The binder covers a patch of strands and loops, with charged and hydrophobic side chains close together, on a RelE/ParE family toxin of a type II toxin-antitoxin system from Candidatus Uhrbacteria. All structures and outcomes here are computed predictions, untested by experiment.

The target sequence is: MFQVFISDDAGEFVRSLPKDAREKMKDIFRALQFYPQTKHLRMKKLTGQEVFRIRVGRYRILCEIDGKMCRIDINAINDRKDVYR

The starting binder is an antibody Fv: VH: EVQLQESGPSLVKPSQTLSLTCSVTGDSVTSIYWSWIRKFPGNKLEYMGYINYNGNTYYHPSLKSRISITRDTSKNQYYLQLNSVTTEDTATYYCARLSRGYWGQGTSVTVSS VL: DIVLTQSPATLSVTPGDSVSLSCRASQSVEELLHWYQQKSHESPRLLIKYISNRMSGIPSRFSGSGSGTDFTLSINSVETEDFGMYFCQQSFQDPKTFGGGTKLEIK

This is the structural model for those sequences.
Amino acid sequence: MFQVFISDDAGEFVRSLPKDAREKMKDIFRALQFYPQTKHLRMKKLTGQEVFRIRVGRYRILCEIDGKMCRIDINAINDRKDVYR
Amino acid sequence: EVQLQESGPSLVKPSQTLSLTCSVTGDSVTSIYWSWIRKFPGNKLEYMGYINYNGNTYYHPSLKSRISITRDTSKNQYYLQLNSVTTEDTATYYCARLSRGYWGQGTSVTVSS
Amino acid sequence: DIVLTQSPATLSVTPGDSVSLSCRASQSVEELLHWYQQKSHESPRLLIKYISNRMSGIPSRFSGSGSGTDFTLSINSVETEDFGMYFCQQSFQDPKTFGGGTKLEIK
Repeated sequence: MFQVFISDDAGEFVRSLPKDAREKMKDIFRALQFYPQTKHLRMKKLTGQEVFRIRVGRYRILCEIDGKMCRIDINAINDRKDVYR
Repeated sequence: EVQLQESGPSLVKPSQTLSLTCSVTGDSVTSIYWSWIRKFPGNKLEYMGYINYNGNTYYHPSLKSRISITRDTSKNQYYLQLNSVTTEDTATYYCARLSRGYWGQGTSVTVSS
Repeated sequence: DIVLTQSPATLSVTPGDSVSLSCRASQSVEELLHWYQQKSHESPRLLIKYISNRMSGIPSRFSGSGSGTDFTLSINSVETEDFGMYFCQQSFQDPKTFGGGTKLEIK
């Protein structure tokens, strides 16, 4: 089972979110503990990297996954003003 | 605390092989990416390549015929080998864990006859 | 290769001025754009990762913004310790590439 670590900046961002969005983020962090059994997440591995992007509505989670150490680092959460489709 | 330290010759003759060592403390060289970067005179930075946790390597296409990145997990070190150097390889060489922002202090290498 | 074009090449300012440094990518690098500072005789120092995420210990006067191909590093009220080189770097596509840099110098 993977350990999920959240950067200080990403943690502050999550605490500032509306309750519904904050709870969705927490649910995603819990789901990541079962990586790679995360097919229900909108998750994309970026080319040439162990860096992943997870889409959550208008938000993007940027994380690194260390398969040897069973560790995931949530490095950033960006607010992208994308239209949902 | 993670620290990286480059070591190797400061002067190499043209056509010879440049060999550098990065000694790592506070983290394992079997972590995700361990990179070599060089800075040319005039402040141009070039990403040279990496060695990954599983031993796979990536090399910049312009260097692919001449570069080798290897590691010794028992010494917690990784290495750069650059063959057939020319004066255009004169640069400061850095080892780095880019995604964490860890860089060695850099080692200046001059290629000159 | 993804080319990162930084402008201006040199920016001369007085301490206390606020400045913006530009980085433009030849194609989208999505969120994988990072900013480094390098002072004379020092190694590059990661300031901001993933567009806007300040590293621990970086003063709040530094901020990053942008998206896709156009990115900005802002320094509010430049201090004397801020003079040096600034590089953007993309990690979206191998080879990873750096911009040509902006030199921040005292006027």

Binder residues are marked HC (heavy chain) or LC (light chain) and numbered sequentially along each chain; unmarked residues belong to the target. Each mutant is made from, and compared with, the template: the best design so far, initially the starting Fv.

Which bin fits LC F92E + LC K96R: stronger binder, weaker binder or no change? Stronger binder, by prediction. In CDR-L3, LC F92 only grazes T47, whereas glutamate forms a salt bridge with R53, which LC E30 gives up. LC 96 trades a hydrogen bond to Q49 for bonds to the backbone of T47 and G48, and HC Y33 gains one to K45. This comparison cannot divide the credit, and both mutations enter the template.

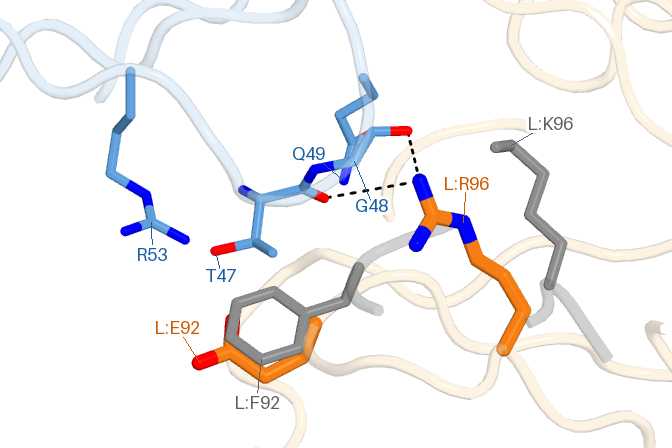
LC F92E + LC K96R near T47, G48, Q49 and R53, with old side chains gray, new ones orange and target residues blue. These views use one predicted model apiece and draw its polar contacts as dashes; the text follows the consensus of the predictions, so the two can differ.

If we introduce HC Y33Q, should we expect the binder to improve? No, expect a steep decline. This CDR-H1 tyrosine hydrogen-bonds to K45 and lies against the loop residues G48, Q49 and E50. With glutamine, no reliable binding pose emerges, suggesting that a flexible polar side chain cannot replace the broad ring.

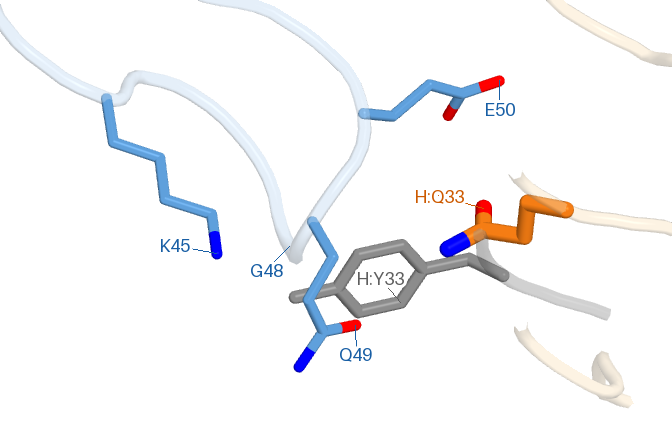
HC Y33Q beside K45, G48, Q49 and E50.

Does LC R96S improve complementarity with the target? No, predicted binding worsens sharply. Arginine hydrogen-bonds to the backbone of T47 and G48, while the serine mutant cannot be placed with confidence. Serine is probably too short to reach that loop.

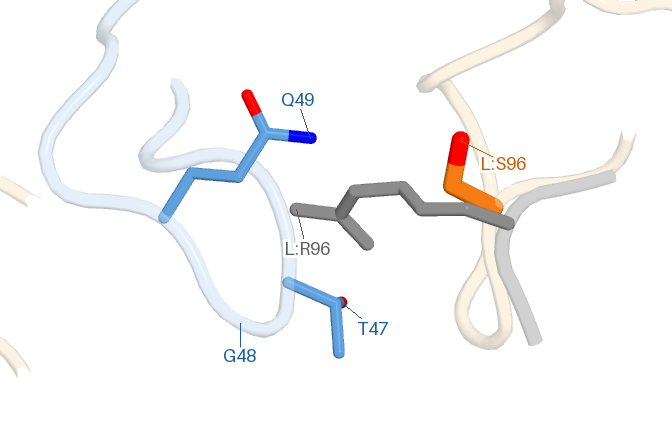
LC R96S beside T47, G48 and Q49.

Is LC R96K a stronger binder, a weaker binder or no different? It is predicted to be much stronger. Lysine keeps the backbone bonds to T47 and G48, and the only new interaction is a potentially repulsive approach of HC D27 to D66, so the contacts do not explain the gain. This mutant becomes the template. It differs from the start only by LC F92E, which shows that the glutamate helps on its own.

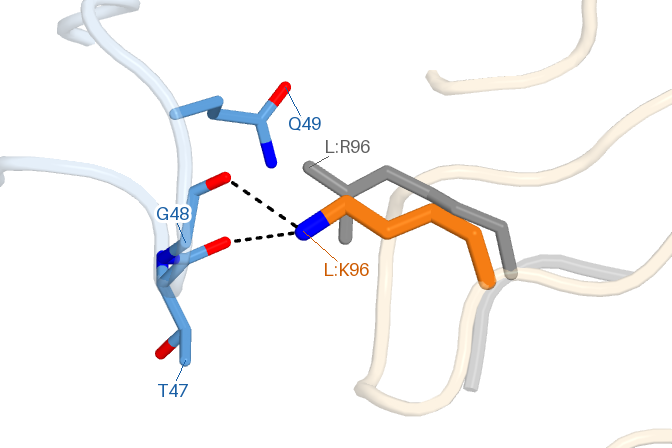
LC R96K beside T47, G48 and Q49.

Should we expect an improvement from HC Y50N + LC L32G? No, expect a large decline. In the template, HC Y50 of CDR-H2 rests on G48 and LC L32 of CDR-L1 on L46; the mutant has no dependable pose. Both mutations remove packing surface, and either could be responsible.

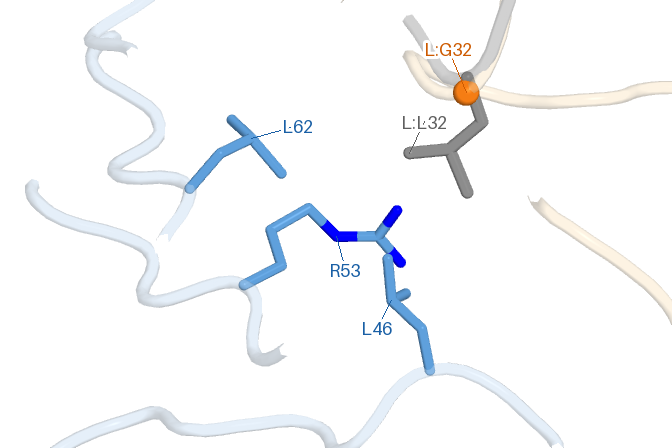
LC L32G near L46, R53 and L62.

Does HC T30P + HC I32V make for a better fit? Yes, predicted binding improves. In CDR-H1, HC T30 has no lasting contact, but proline nestles against K68 and M69. The smaller valine at HC 32 eases away from E50, the HC Y33 backbone gains a hydrogen bond to E50, and HC D27 leaves D66. The loop may simply sit better, though neither mutation can be credited alone. Both join the template.

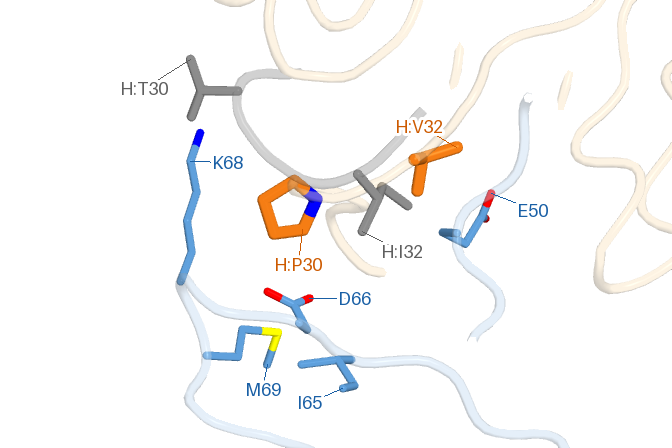
HC T30P + HC I32V near E50, D66, K68 and M69.

Where does HC P30Q belong: stronger, weaker or unchanged? Essentially unchanged, by prediction. Glutamine replaces the packing against K68 and M69 with a hydrogen bond to K68. The HC Y33 backbone bond to E50 goes, and HC D27 nears D66 again. Gains and losses may cancel, and the template keeps proline.

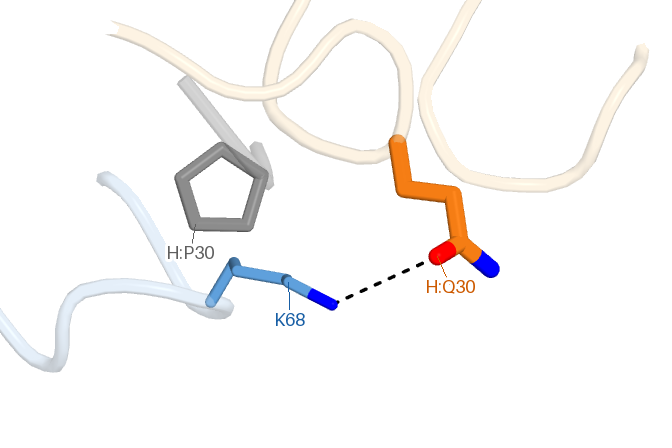
HC P30Q beside K68, with the old binder laid onto the new pose.

If we introduce HC Y33I, should the binder improve? No, expect a large drop. Isoleucine still leans on Q49 and E50 but loses K45, G48 and the backbone bond to E50, while LC K96 lets go of T47. Hydrophobicity alone seems insufficient without tyrosine's reach and hydroxyl.

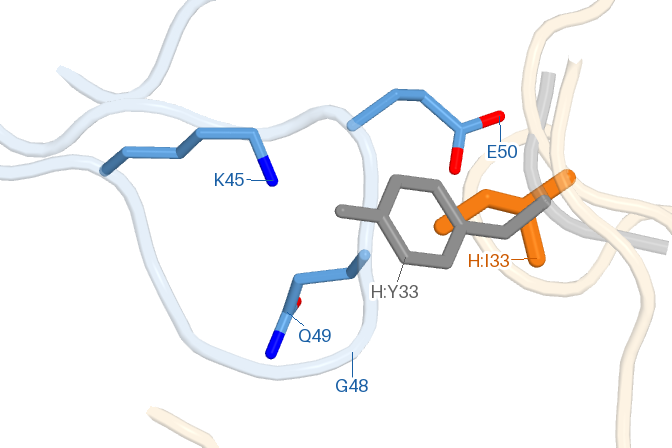
HC Y33I beside K45, G48, Q49 and E50.

Does HC N52Y + LC L32T improve complementarity? No, predicted binding stays about the same. Neither residue at HC 52 in CDR-H2 holds a contact. Threonine at LC 32 only brushes L46 and R53, where leucine sits against L46, but new packing appears elsewhere, including LC E30 on R53 and HC Y53 on K68. Leucine therefore looks replaceable, at least in this pairing, although the template is unchanged.

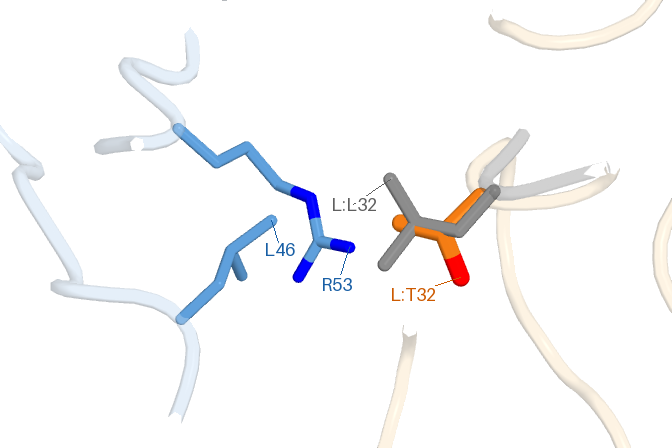
LC L32T beside L46 and R53.

Would you sort LC S52L as stronger, weaker or no change? No meaningful change is predicted. This CDR-L2 serine has no stable partner, and leucine merely skims N78 and V83, while LC E31 gains packing against R53. The added hydrophobic surface probably buries too little to matter, and serine stays.

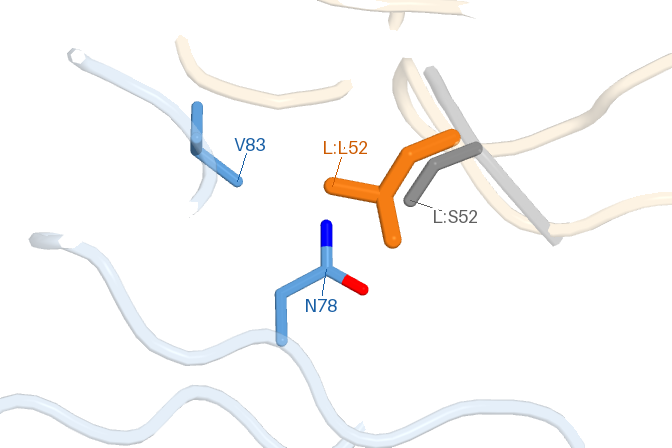
LC S52L beside N78 and V83.

Should we expect HC P30A + HC S99A to improve the binder? No, expect no meaningful change. Alanine at HC 30 keeps only a faint contact with K68. In CDR-H3, alanine at HC 99 gives up serine's hydrogen bonds to E50 and E64, and the HC Y33 backbone bond to E50 also goes. HC S28 and HC S31 pick up contacts with K68, which may compensate. Neither mutation is carried forward.

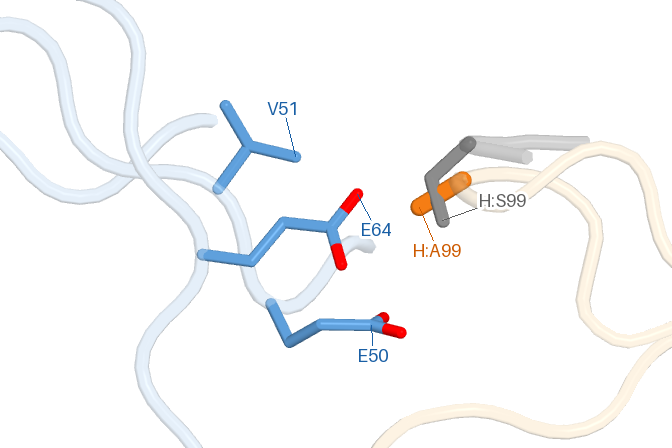
HC S99A beside E50, V51 and E64.

Does HC V32I + HC Y33R fit the target better? No, predicted binding is far worse, and no credible pose remains. Isoleucine at HC 32 is accommodated in earlier templates, so suspicion falls on the arginine. It removes the ring from the G48–E50 loop and could bring a positive charge near K45.

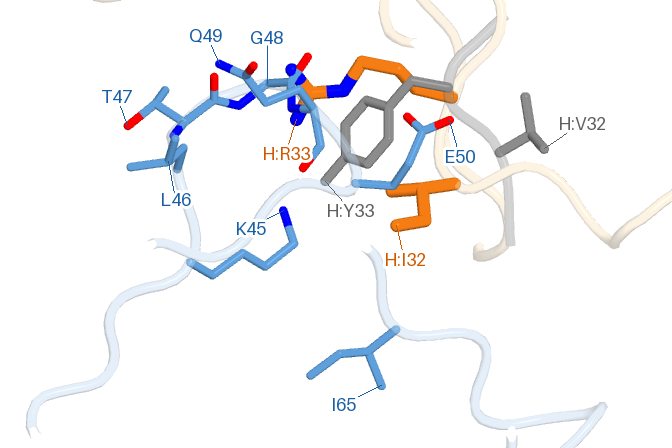
HC V32I + HC Y33R near K45, G48, Q49 and E50, with the mutant laid onto the template's pose.

Which bin fits HC R100K + LC Y50L: stronger, weaker or no change? Much weaker, by prediction, with no trustworthy pose. In the template, HC R100 of CDR-H3 forms salt bridges with E64 and D73. LC Y50 of CDR-L2 covers L62 and A76 and makes a backbone hydrogen bond with N78. Lysine may span the acids less well than arginine's forked tip, or leucine may cover less than the ring; the pair cannot tell us which.

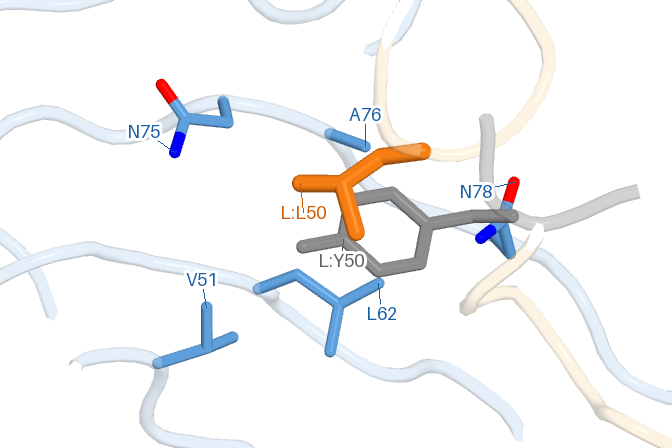
LC Y50L near V51, L62, N75, A76 and N78.

If we introduce HC Y33P, should we expect an improvement? No, expect a major decline. Proline hardly reaches G48 and E50, loses K45 and Q49, and has no backbone NH to donate. HC S99 also loses its hydrogen bond to E50. The missing ring and altered backbone probably both contribute.

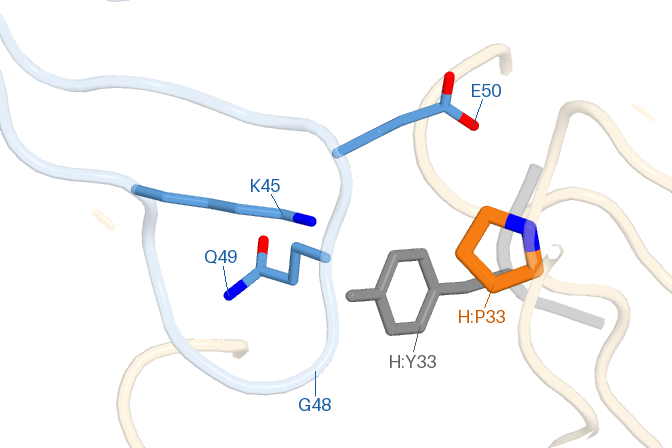
HC Y33P beside K45, G48, Q49 and E50.

Does HC Y33H + HC R100L improve the interface? No, predicted binding falls steeply, and the pose becomes uncertain. Histidine is a shorter ring that lacks the hydroxyl for K45, and leucine cannot form arginine's salt bridges with E64 and D73. Either loss could account for the result.

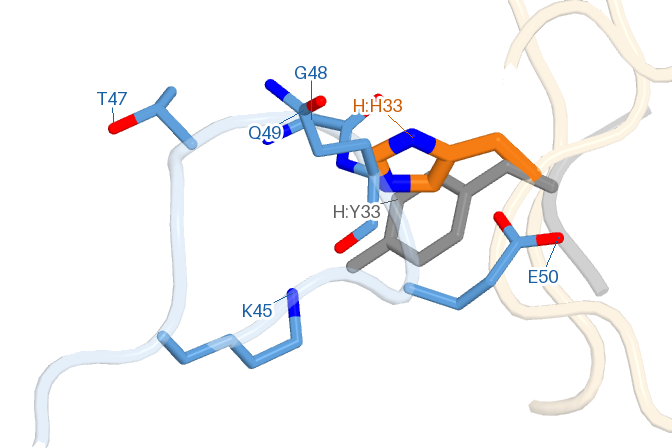
HC Y33H near K45, G48, Q49 and E50, with the mutant laid onto the template's pose.

Is HC S99R stronger, weaker or unchanged? It is predicted to be much weaker. Serine hydrogen-bonds to E50 and E64; arginine forms a salt bridge with E64 and bonds to the E50 backbone, but the pose shifts. Although new salt bridges appear elsewhere, HC R97 loses its own with E64, and HC R100 stops packing there. Since alanine is tolerated at HC 99, the likely problem is bulk or crowding among arginines.

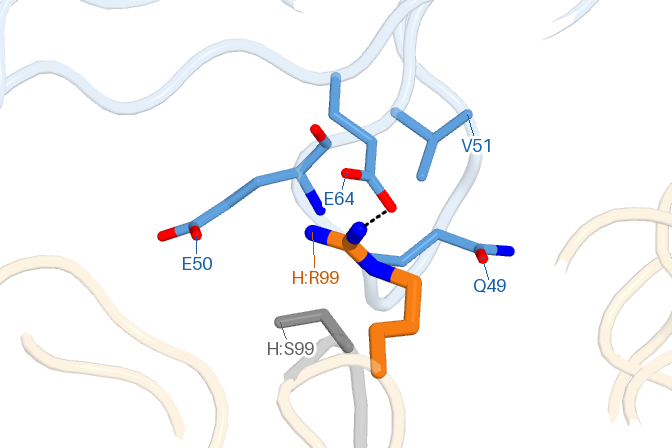
HC S99R near Q49, E50, V51 and E64, with the old binder laid onto the new pose.

Should we expect HC S99R + HC R100F to improve the binder? No, expect a large decline, with no convincing pose. HC S99R is already damaging alone, and phenylalanine offers no charge to E64 and D73. Moving the arginine one position along does not appear to preserve its role.

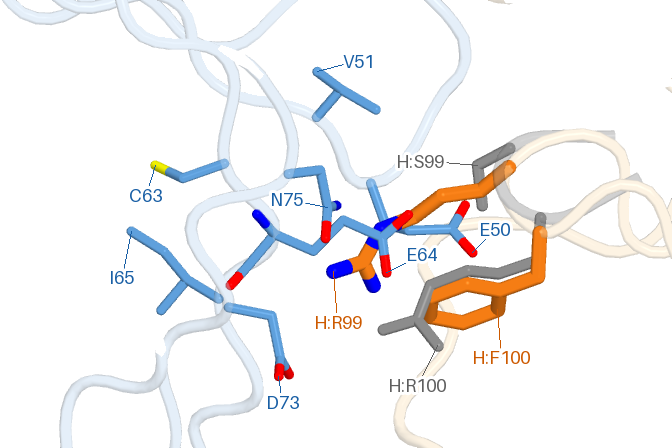
HC S99R + HC R100F near E50, V51, E64 and D73, with the mutant laid onto the template's pose.

Does HC P30D + HC Y33I improve complementarity? No, predicted binding worsens greatly. Aspartate trades proline's packing for a salt bridge with K68. Isoleucine rests on G48 and Q49 but loses K45 and E50, and LC K96 again releases T47. HC Y33I is similarly costly alone, so the new salt bridge apparently cannot make up for it.

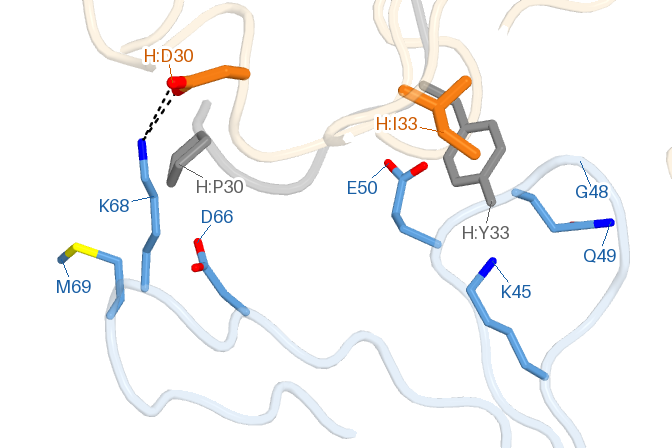
HC P30D + HC Y33I near K45, G48, Q49, E50 and K68.

The best design overall carries HC T30P + HC I32V + LC F92E. Its interface is modelled with confidence, and it is predicted to bind far better than the start.

Its sequence is: VH: EVQLQESGPSLVKPSQTLSLTCSVTGDSVPSVYWSWIRKFPGNKLEYMGYINYNGNTYYHPSLKSRISITRDTSKNQYYLQLNSVTTEDTATYYCARLSRGYWGQGTSVTVSS VL: DIVLTQSPATLSVTPGDSVSLSCRASQSVEELLHWYQQKSHESPRLLIKYISNRMSGIPSRFSGSGSGTDFTLSINSVETEDFGMYFCQQSEQDPKTFGGGTKLEIK

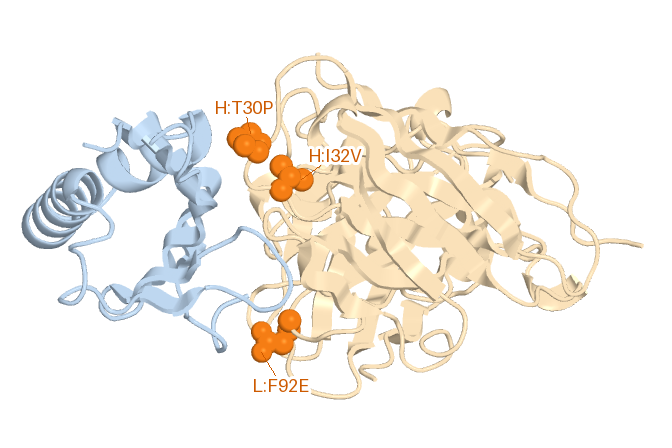
The whole final complex, with the target pale blue, the binder pale orange and side chains that differ from the start as orange spheres.

Against this target, the predictions favor a firm hold on the stretch from K45 to E50. Tyrosine at HC 33 lays its ring on the loop and hydrogen-bonds to K45, and every mutant that replaces it fares far worse. LC 96 needs a long donor for the T47 and G48 backbone, with lysine clearly preferred to arginine.

They also favor matched charges: glutamate at LC 92 joins LC E31 at R53, while HC R97 and HC R100 meet the acidic patch of E50, E64 and D73, with a small residue at HC 99 between them. HC R100 and the tyrosines at HC 50 and LC 50 look worth keeping, though they are changed only alongside other mutations. Proline at HC 30 with valine at HC 32 is favored, but HC 30 accepts other residues, and HC 52 and LC 52 show little preference. The changes to avoid are replacing HC Y33, shortening LC 96 to serine and forcing arginine into HC 99, even when it offers a new salt bridge.